# A minibinder for a Mycoplasmatota single-stranded DNA-binding protein

Target sequence: MNKVFLIGRLTDDPRFNQISDKLCVARVNLAVEREKTTTPQTDYLSLVCWNNTANFISKYVPKGTLIAVEGWITTGSYVKANNQTVYTTDITVDNIKILEPRSVIEQRMQKAGREYTQSFKNTNIDPNPSFKKDYDNNVTADSLAKEYENEFDNIDINDDDLK

Starting binder: DDKDMEEAFERFFELVSKAVKDGDFTKKDLDQLIEFAKKHGLLSDPTALERFEKPKKNSSSSEELFDVLLELILNVVNQYDDFRERRRRAEKQ

Folding the sequences together gives this model.
């Protein structure tokens, strides 16, 4: 059995690569605080998202967002240009849930001089010219965003009423 | 040079797109992608190559092949990130 459950904040905008019409990947570190230590310690865990999850995190989950992650641990390696082998331990994400209201995300983005109305302009999208337009028009990511917005609006109705 | 490497990465992703477009991804398609990556220096770690080339004991075909493809893609994407980061740092200096 290989399963992991995490709650944490993104350290940066997700790095997105469109590989084909039907295949994409997003990568980002998740900052997770250790609960069982007497001193503050944060672990930085590498998330890998594929396809629908990649489109969702890359379009709707900017730097600093608090999320819950369900996934499993995968390992790998690659060789840097200086011939160093880098061994990786990644969390392959099965499910993501945003754990803070859209208003909190919007306020944080405003303080950073960035917009967030229904999505954000991701600064870490790879400029592969053959696939750039497909990212902007991905229907599956938009469908997940609509479901999130309906759930999010229902949760946040009282927040708007209290103003 | 850097332009040759940029073209090799772009061609690799184009080849992946062609290999998966029709839904008939095969071991031959996977082997061709691996050989392209090796030839152009997109996949140079011999230890990682065993993960991409080893058949599974149960010989499960399409699901195992696709899992190997995803691992290969992630390896190449990580190397592409390293390549682009080196170019950015060189341009700043």
């Amino acid at each position: 059995m290989n399963k992991v459950f995490l709650i944490g904040r993104l350290t940066d905008d997700p790095r997105f690569n469109q590989i084909s019409d039907k295949l994409c990947v997003a990568r980002v570190n998740l900052a997770v605080e250790r609960e069982k230590t007497t001193t503050p310690q944060t672990d930085y865990l590498s998330l890998v998202c594929w396809n629908n999850t990649a489109n969702f995190i890359s379009k709707y989950v900017p730097k600093g967002t608090l999320i819950a992650v369900e996934g499993w641990i995968t390992t790998g390696s690659y060789v840097k240009a200086n011939n160093q082998t880098v061994y990786t331990t990644d969390i392959t994400v099965d499910n993501i849930k945003i754990l803070e209201p859209r208003s909190v995300i919007e306020q944080r983005m405003q303080k950073a001089g960035r917009e967030y109305t229904q999505s954000f302009k991701n600064t870490n999208i790879d400029p592969n010219p053959s696939f750039k337009k497909d990212y902007d028009n991905n229907v599956t990511a938009d469908s997940l965003a609509k479901e999130y917005e309906n759930e999010f609006d229902n949760i946040d109705i009282n927040d708007d009423d209290l103003k | 040079d850097d332009k040759d490497m940029e073209e090799a990465f772009e061609r690799f992703f184009e080849l992946v797109s062609k290999a998966v477009k029709d839904g008939d991804f095969t071991k031959k398609d996977l082997d061709q992608l691996i050989e392209f990556a090796k030839k152009h220096g997109l996949l140079s770690d011999p230890t990682a190559l065993e993960r991409f080339e080893k058949p599974k004991k149960n010989s499960s075909s399409s699901e195992e092949l696709f899992d190997v493809l995803l691992e290969l893609i992630l390896n190449v994407v990580n190397q592409y990130d390293d390549f682009r980061e080196r170019r950015r740092r060189a341009e700043k200096q």

The target is a single-stranded DNA-binding protein from Mycoplasmatota, and the binder is a helical design of 93 residues. The site lies mostly on the target's strands, which present nonpolar side chains (Ile19, Leu23, Val48, Trp50), positive ones (Arg15, Arg27) and a mixed stretch around Tyr78. The binder meets them chiefly with helices 1 and 4. Every structure and binding outcome here is a computational prediction, and none comes from an assay.

Each round mutates the best design so far, called the reference, and is compared with it.

## The faces of helices 1 and 4

What happens when V77R puts an arginine on helix 4?

The result is a large predicted loss of binding. The binder's Val77 rests against the target's Arg27, while the mutant cannot be placed on the target with confidence. A likely reason is that a long, positive side chain crowds and repels that arginine.

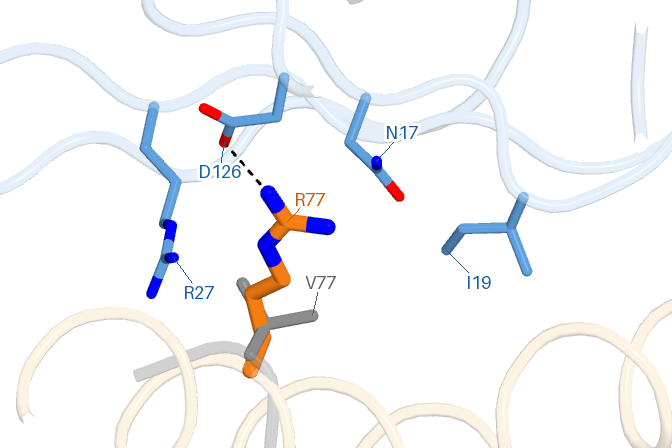
V77R near the target's Asn17, Ile19, Arg27 and Asp126, with the old side chain gray, the new one orange and target residues blue. These views use one predicted model apiece and draw its polar contacts as dashes; some don't hold up in repeat predictions, and the text doesn't count them.

How does V16Y, on helix 1, fare?

It is expected to hurt binding badly. The binder's Val16 makes a nonpolar contact with the target's Ile19. No reliable complex emerges with tyrosine, so the cause is uncertain, but the ring may be too big for a space that suits valine.

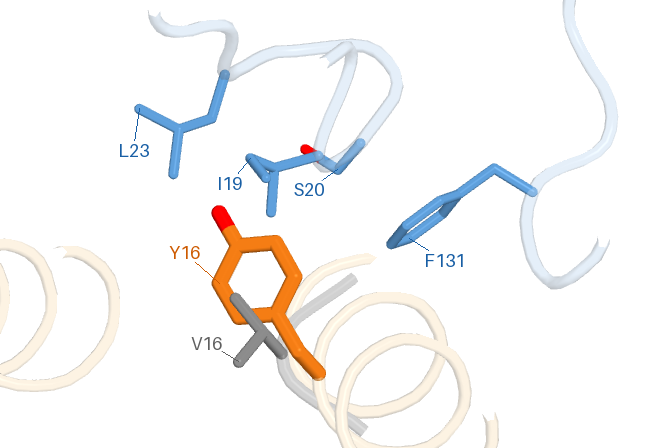
V16Y with the target's Ile19, Ser20, Leu23 and Phe131.

What does L70V do on helix 4?

It is predicted to impair binding severely. The binder's Leu70 lies against the target's Leu23 and Trp50, and with valine the binder's position becomes uncertain. Valine is still nonpolar, but it is shorter and branches next to the backbone, which may suit both the helix and this surface less well.

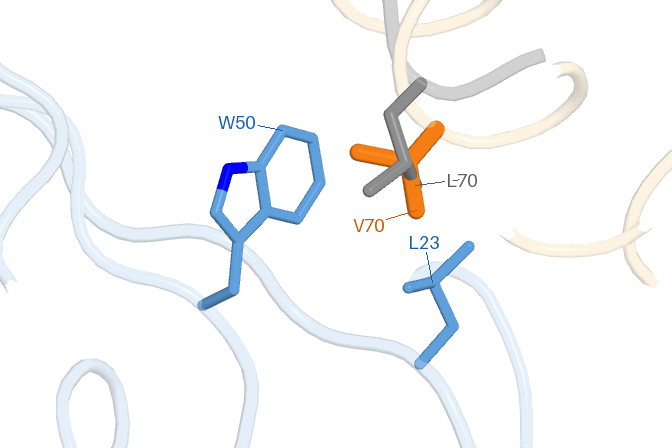
L70V beside the target's Leu23 and Trp50.

## The binder's loop and the flanks of the site

What comes of S44K, in a binder loop?

It brings a predicted gain, and the mutant becomes the reference. Ser44 only grazes the target's Val79, whereas Lys44 settles against it. The long hydrocarbon stem of lysine probably supplies a reach that serine lacks.

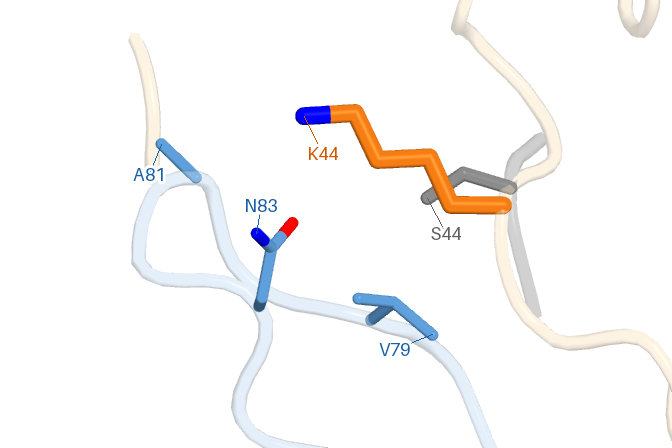
S44K near the target's Val79, Ala81 and Asn83.

How does helix 1 take F13M?

The predicted loss is large. The binder's Phe13 touches the target's Ile19 and Asn128, and methionine keeps only Ile19. Farther off, the binder's Asn75 loses its packing against the target's Tyr78. The broad, rigid ring may seat the binder in a way that a flexible chain cannot.

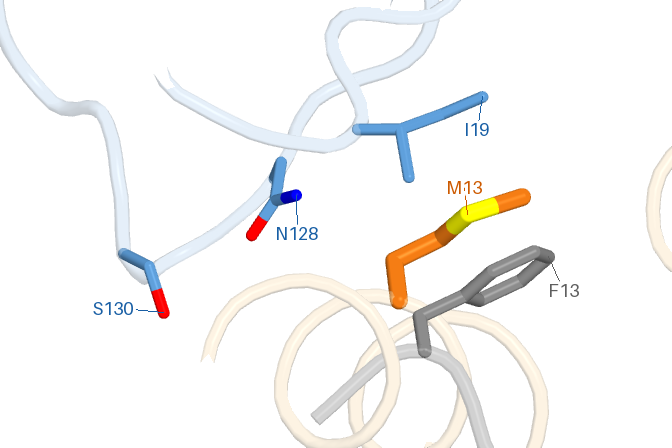
F13M with the target's Ile19, Asn128 and Ser130.

What if D81N and R84E are made together on helix 4?

The pair is expected to hurt greatly. In the reference, the binder's Asp81 forms salt bridges with the target's Arg15 and Arg27, although it also lies near the target's negative Asp126. The binder's Arg84 pairs with that aspartate and touches the target's Pro127.

The mutant has no dependable bound arrangement. Removing one charge and reversing the other plausibly spoils this network, but the blame cannot be divided between them.

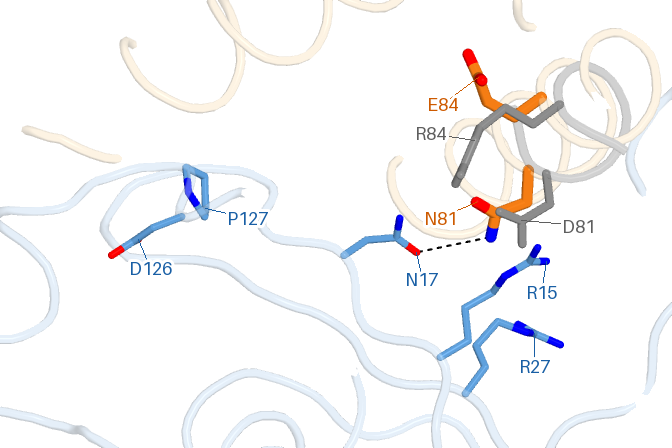
D81N and R84E among the target's Arg15, Arg27, Asp126 and Pro127.

## Around the target's Ser20, Leu23 and Trp50

What does the charge reversal K21D do on helix 1?

It is predicted to improve binding and is carried forward. The binder's Lys21 hardly reaches the target's Lys22, which shares its charge. The new aspartate nestles into that turn, hydrogen bonding to the target's Ser20 and to the backbone of the target's Asp21 and Lys22. These bonds apparently outweigh the negative charge of the target's Asp21 nearby.

Elsewhere, the binder's Tyr80 meets the target's Pro129, and the binder's Arg84 presses against the target's Asp126 while nearing its like-charged Arg15.

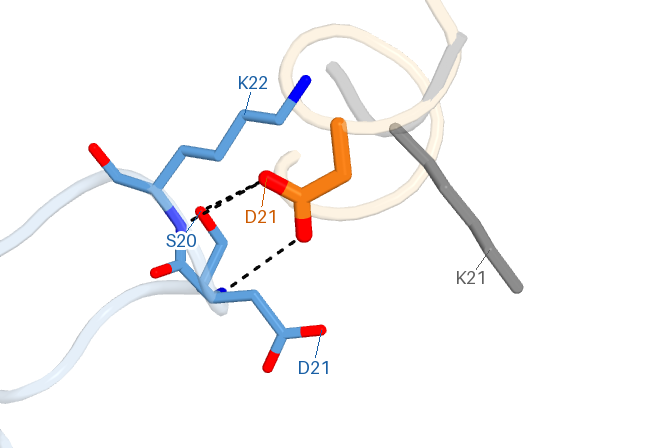
K21D beside the target's Ser20, Asp21 and Lys22.

How do L70I and R84H fare as a pair?

They produce a large predicted loss. The binder's Ile70 keeps contact with the target's Trp50 but not Leu23, and the binder's Ile73 and Leu74 both come away from Trp50. His84 has no lasting partner, so the salt bridge to the target's Asp126 goes too. Disturbed packing, the missing charge or both could be responsible.

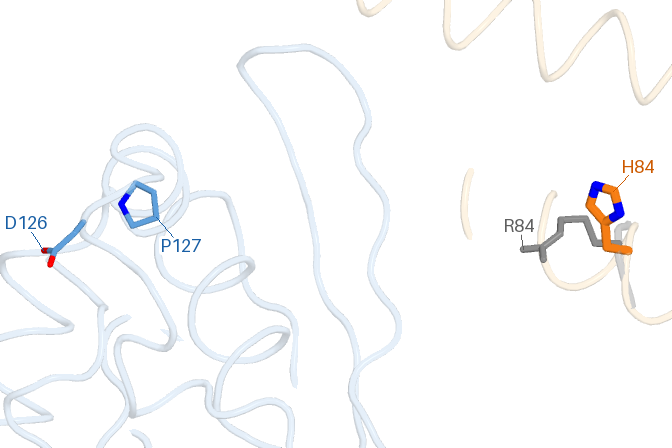
R84H with the target's Asp126 and Pro127.

What is the effect of V20E on helix 1?

It is expected to hurt binding. Like valine, the binder's Glu20 touches the target's Leu23, which the binder's Phe66 now meets as well. Glu20 adds a hydrogen bond to the target's Ser20, but the binder's Asp21 loses its own bonds to that serine and to the backbone of the target's Asp21. The neighboring acids seem to compete, so the added bond comes at a price.

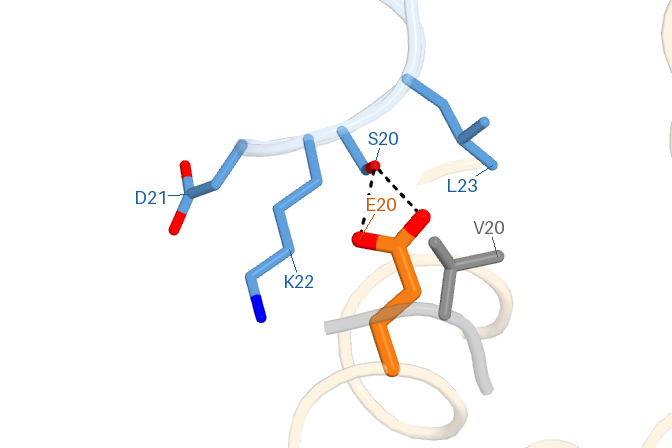
V20E near the target's Ser20, Asp21, Lys22 and Leu23.

## The target's Tyr78 strand and the nonpolar patch

What follows from A48E on helix 3 together with F66W on helix 4?

The outcome is a predicted gain, and both mutations enter the reference. The binder's Trp66 rests on the target's Leu23, which Phe66 only skims, so the larger ring may cover that nonpolar surface better. Glu48 brushes the target's Ser77, Tyr78 and Val79, where alanine brushes Ser77 alone.

The binder's loop contacts also shift: Lys44 leaves the target's Val79 and bonds to Asn83, while Asp45 trades the target's Ser77 for Thr85. The binder's Arg84 is no longer close to the target's Arg15. This round alone cannot credit either mutation.

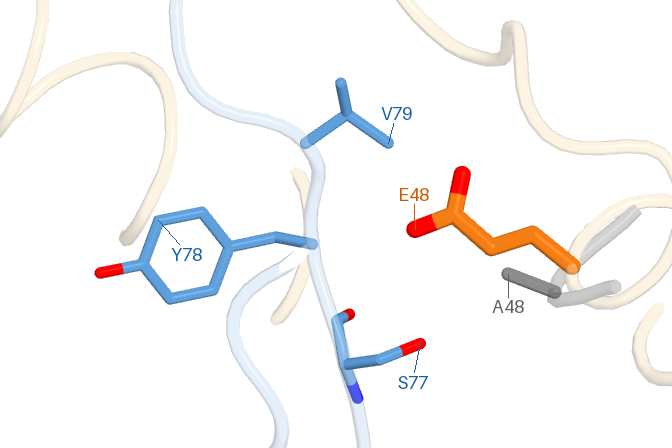
A48E with the target's Ser77, Tyr78 and Val79.

What about K44L in the loop, combined with Y80R on helix 4?

The combination is predicted to impair binding. Leu44 touches the target's Val79 but cannot keep lysine's hydrogen bond to Asn83. Arg80 gives up tyrosine's contact with the target's Pro129 and brings a positive charge near Arg27. Either change could be costly.

Other contacts are reshuffled: the binder's Asp45 bonds to the target's Ser77 again, and the binder's Asp82 gains contact with the target's Tyr78 as Asn75 loses it.

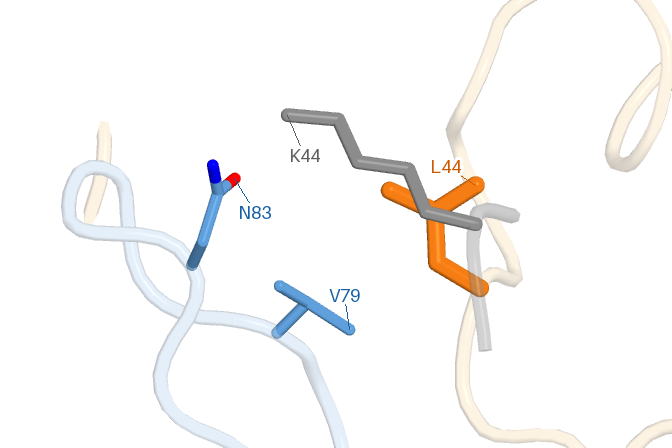
K44L beside the target's Val79 and Asn83.

How does the binder respond to N78Y on helix 4?

Predicted binding is about the same, and the reference stands. The binder's Asn78 hydrogen bonds to the target's Arg27 and touches the target's Tyr78. The new tyrosine keeps the latter contact, reaches the target's Thr88 and bonds to Asp90 instead of Arg27. It looks like an even trade.

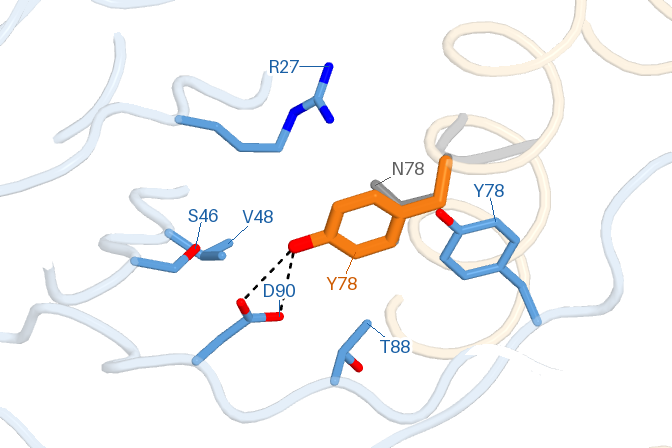
N78Y among the target's Arg27, Tyr78, Thr88 and Asp90.

What do D45S and L70H do together?

They leave predicted binding essentially level and are not kept. The binder's Ser45 lacks aspartate's hydrogen bond to the target's Thr85, and Lys44 loses its bond to the target's Asn83. His70 stays on the target's Trp50 but misses Leu23.

The contacts do not explain why these losses are tolerated. Histidine, unlike valine and isoleucine, does not branch next to the backbone, and the binder's Trp66 may now cover Leu23 well enough.

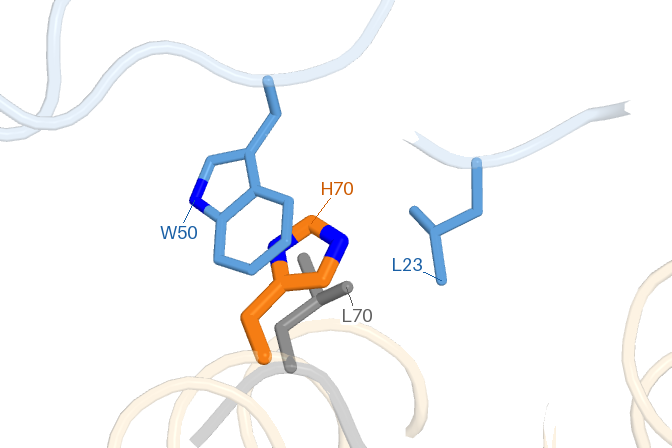
L70H with the target's Leu23 and Trp50.

What happens when N78Y is paired with R86H, also on helix 4?

No clear change in binding is predicted, so the reference is retained. The tyrosine again swaps the target's Arg27 for Asp90 and Thr88, while His86 loses arginine's contact with the target's Ala81. The binder's Glu14 gains a backbone hydrogen bond to the target's Ser130, and the binder's Arg84 nears the target's Arg15. The Ala81 contact seems either minor or compensated.

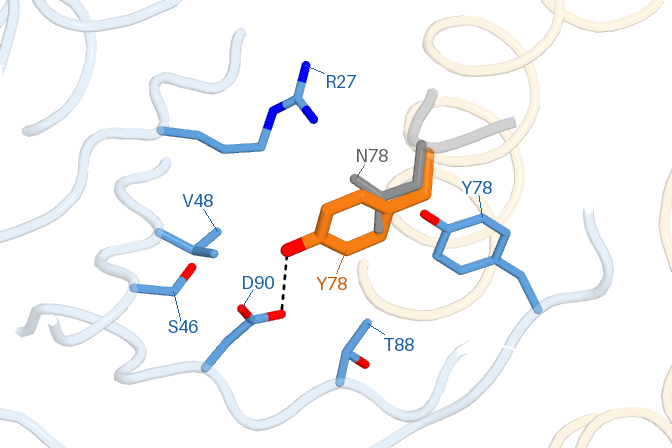
N78Y with the target's Arg27, Val48, Tyr78, Thr88 and Asp90.

What does E48A do, restoring alanine while Trp66 stays?

It gives a predicted loss, so Glu48 remains. Alanine only grazes the target's Ser77, and the loop returns to its earlier contacts. The binder's Lys44 leaves the target's Asn83 for Val79, and the binder's Asp45 touches Val79 and bonds to Ser77. This isolates a contribution from Glu48 despite its faint contacts, perhaps through its influence on how the loop sits.

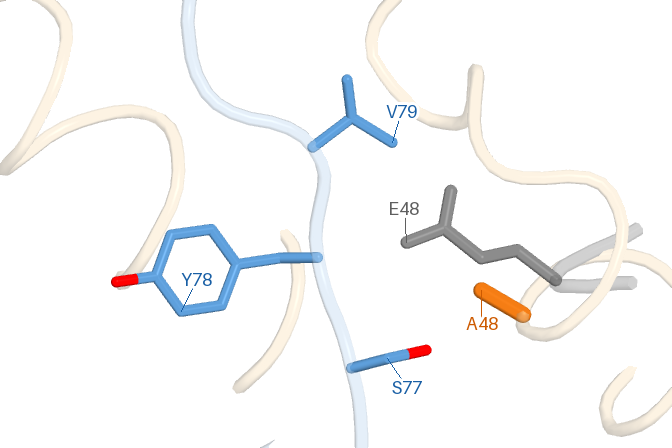
E48A near the target's Ser77, Tyr78 and Val79.

## The whole interface

The best design carries K21D, S44K, A48E and F66W. It is predicted to bind far better than the starting binder, and its interface is modelled with confidence.

Final binder: DDKDMEEAFERFFELVSKAVDDGDFTKKDLDQLIEFAKKHGLLKDPTELERFEKPKKNSSSSEELWDVLLELILNVVNQYDDFRERRRRAEKQ

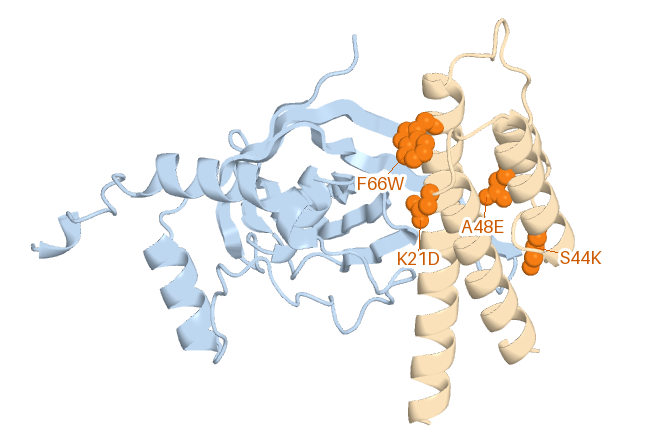
The final complex, with the target pale blue, the binder pale orange and side chains that differ from the start as orange spheres.

What does this target want from a binder?

The predictions favor a closely fitted nonpolar center, with the binder's Phe13, Val16, Trp66, Leu70, Ile73 and Leu74 covering the target's Ile19, Leu23, Val48 and Trp50. They prefer an aromatic ring at binder position 13 and compact nonpolar side chains at 16, 20 and 77. Leucine suits position 70, with histidine tolerated in the one setting tried.

Around that center, they favor an aspartate at binder position 21 to bond with the turn after the target's Ser20, a lysine at 44 and a glutamate at 48. On the evidence of paired mutations, they also favor keeping the binder's Asp81 opposite the target's Arg15 and Arg27, along with the binder's Tyr80 and Arg84. Position 78 accepts asparagine or tyrosine.

The predictions argue against a bulky ring at 16, an extra acid at 20 and positive charge near the target's Arg27. They also disfavor valine at 70, and possibly isoleucine, which branches in the same way.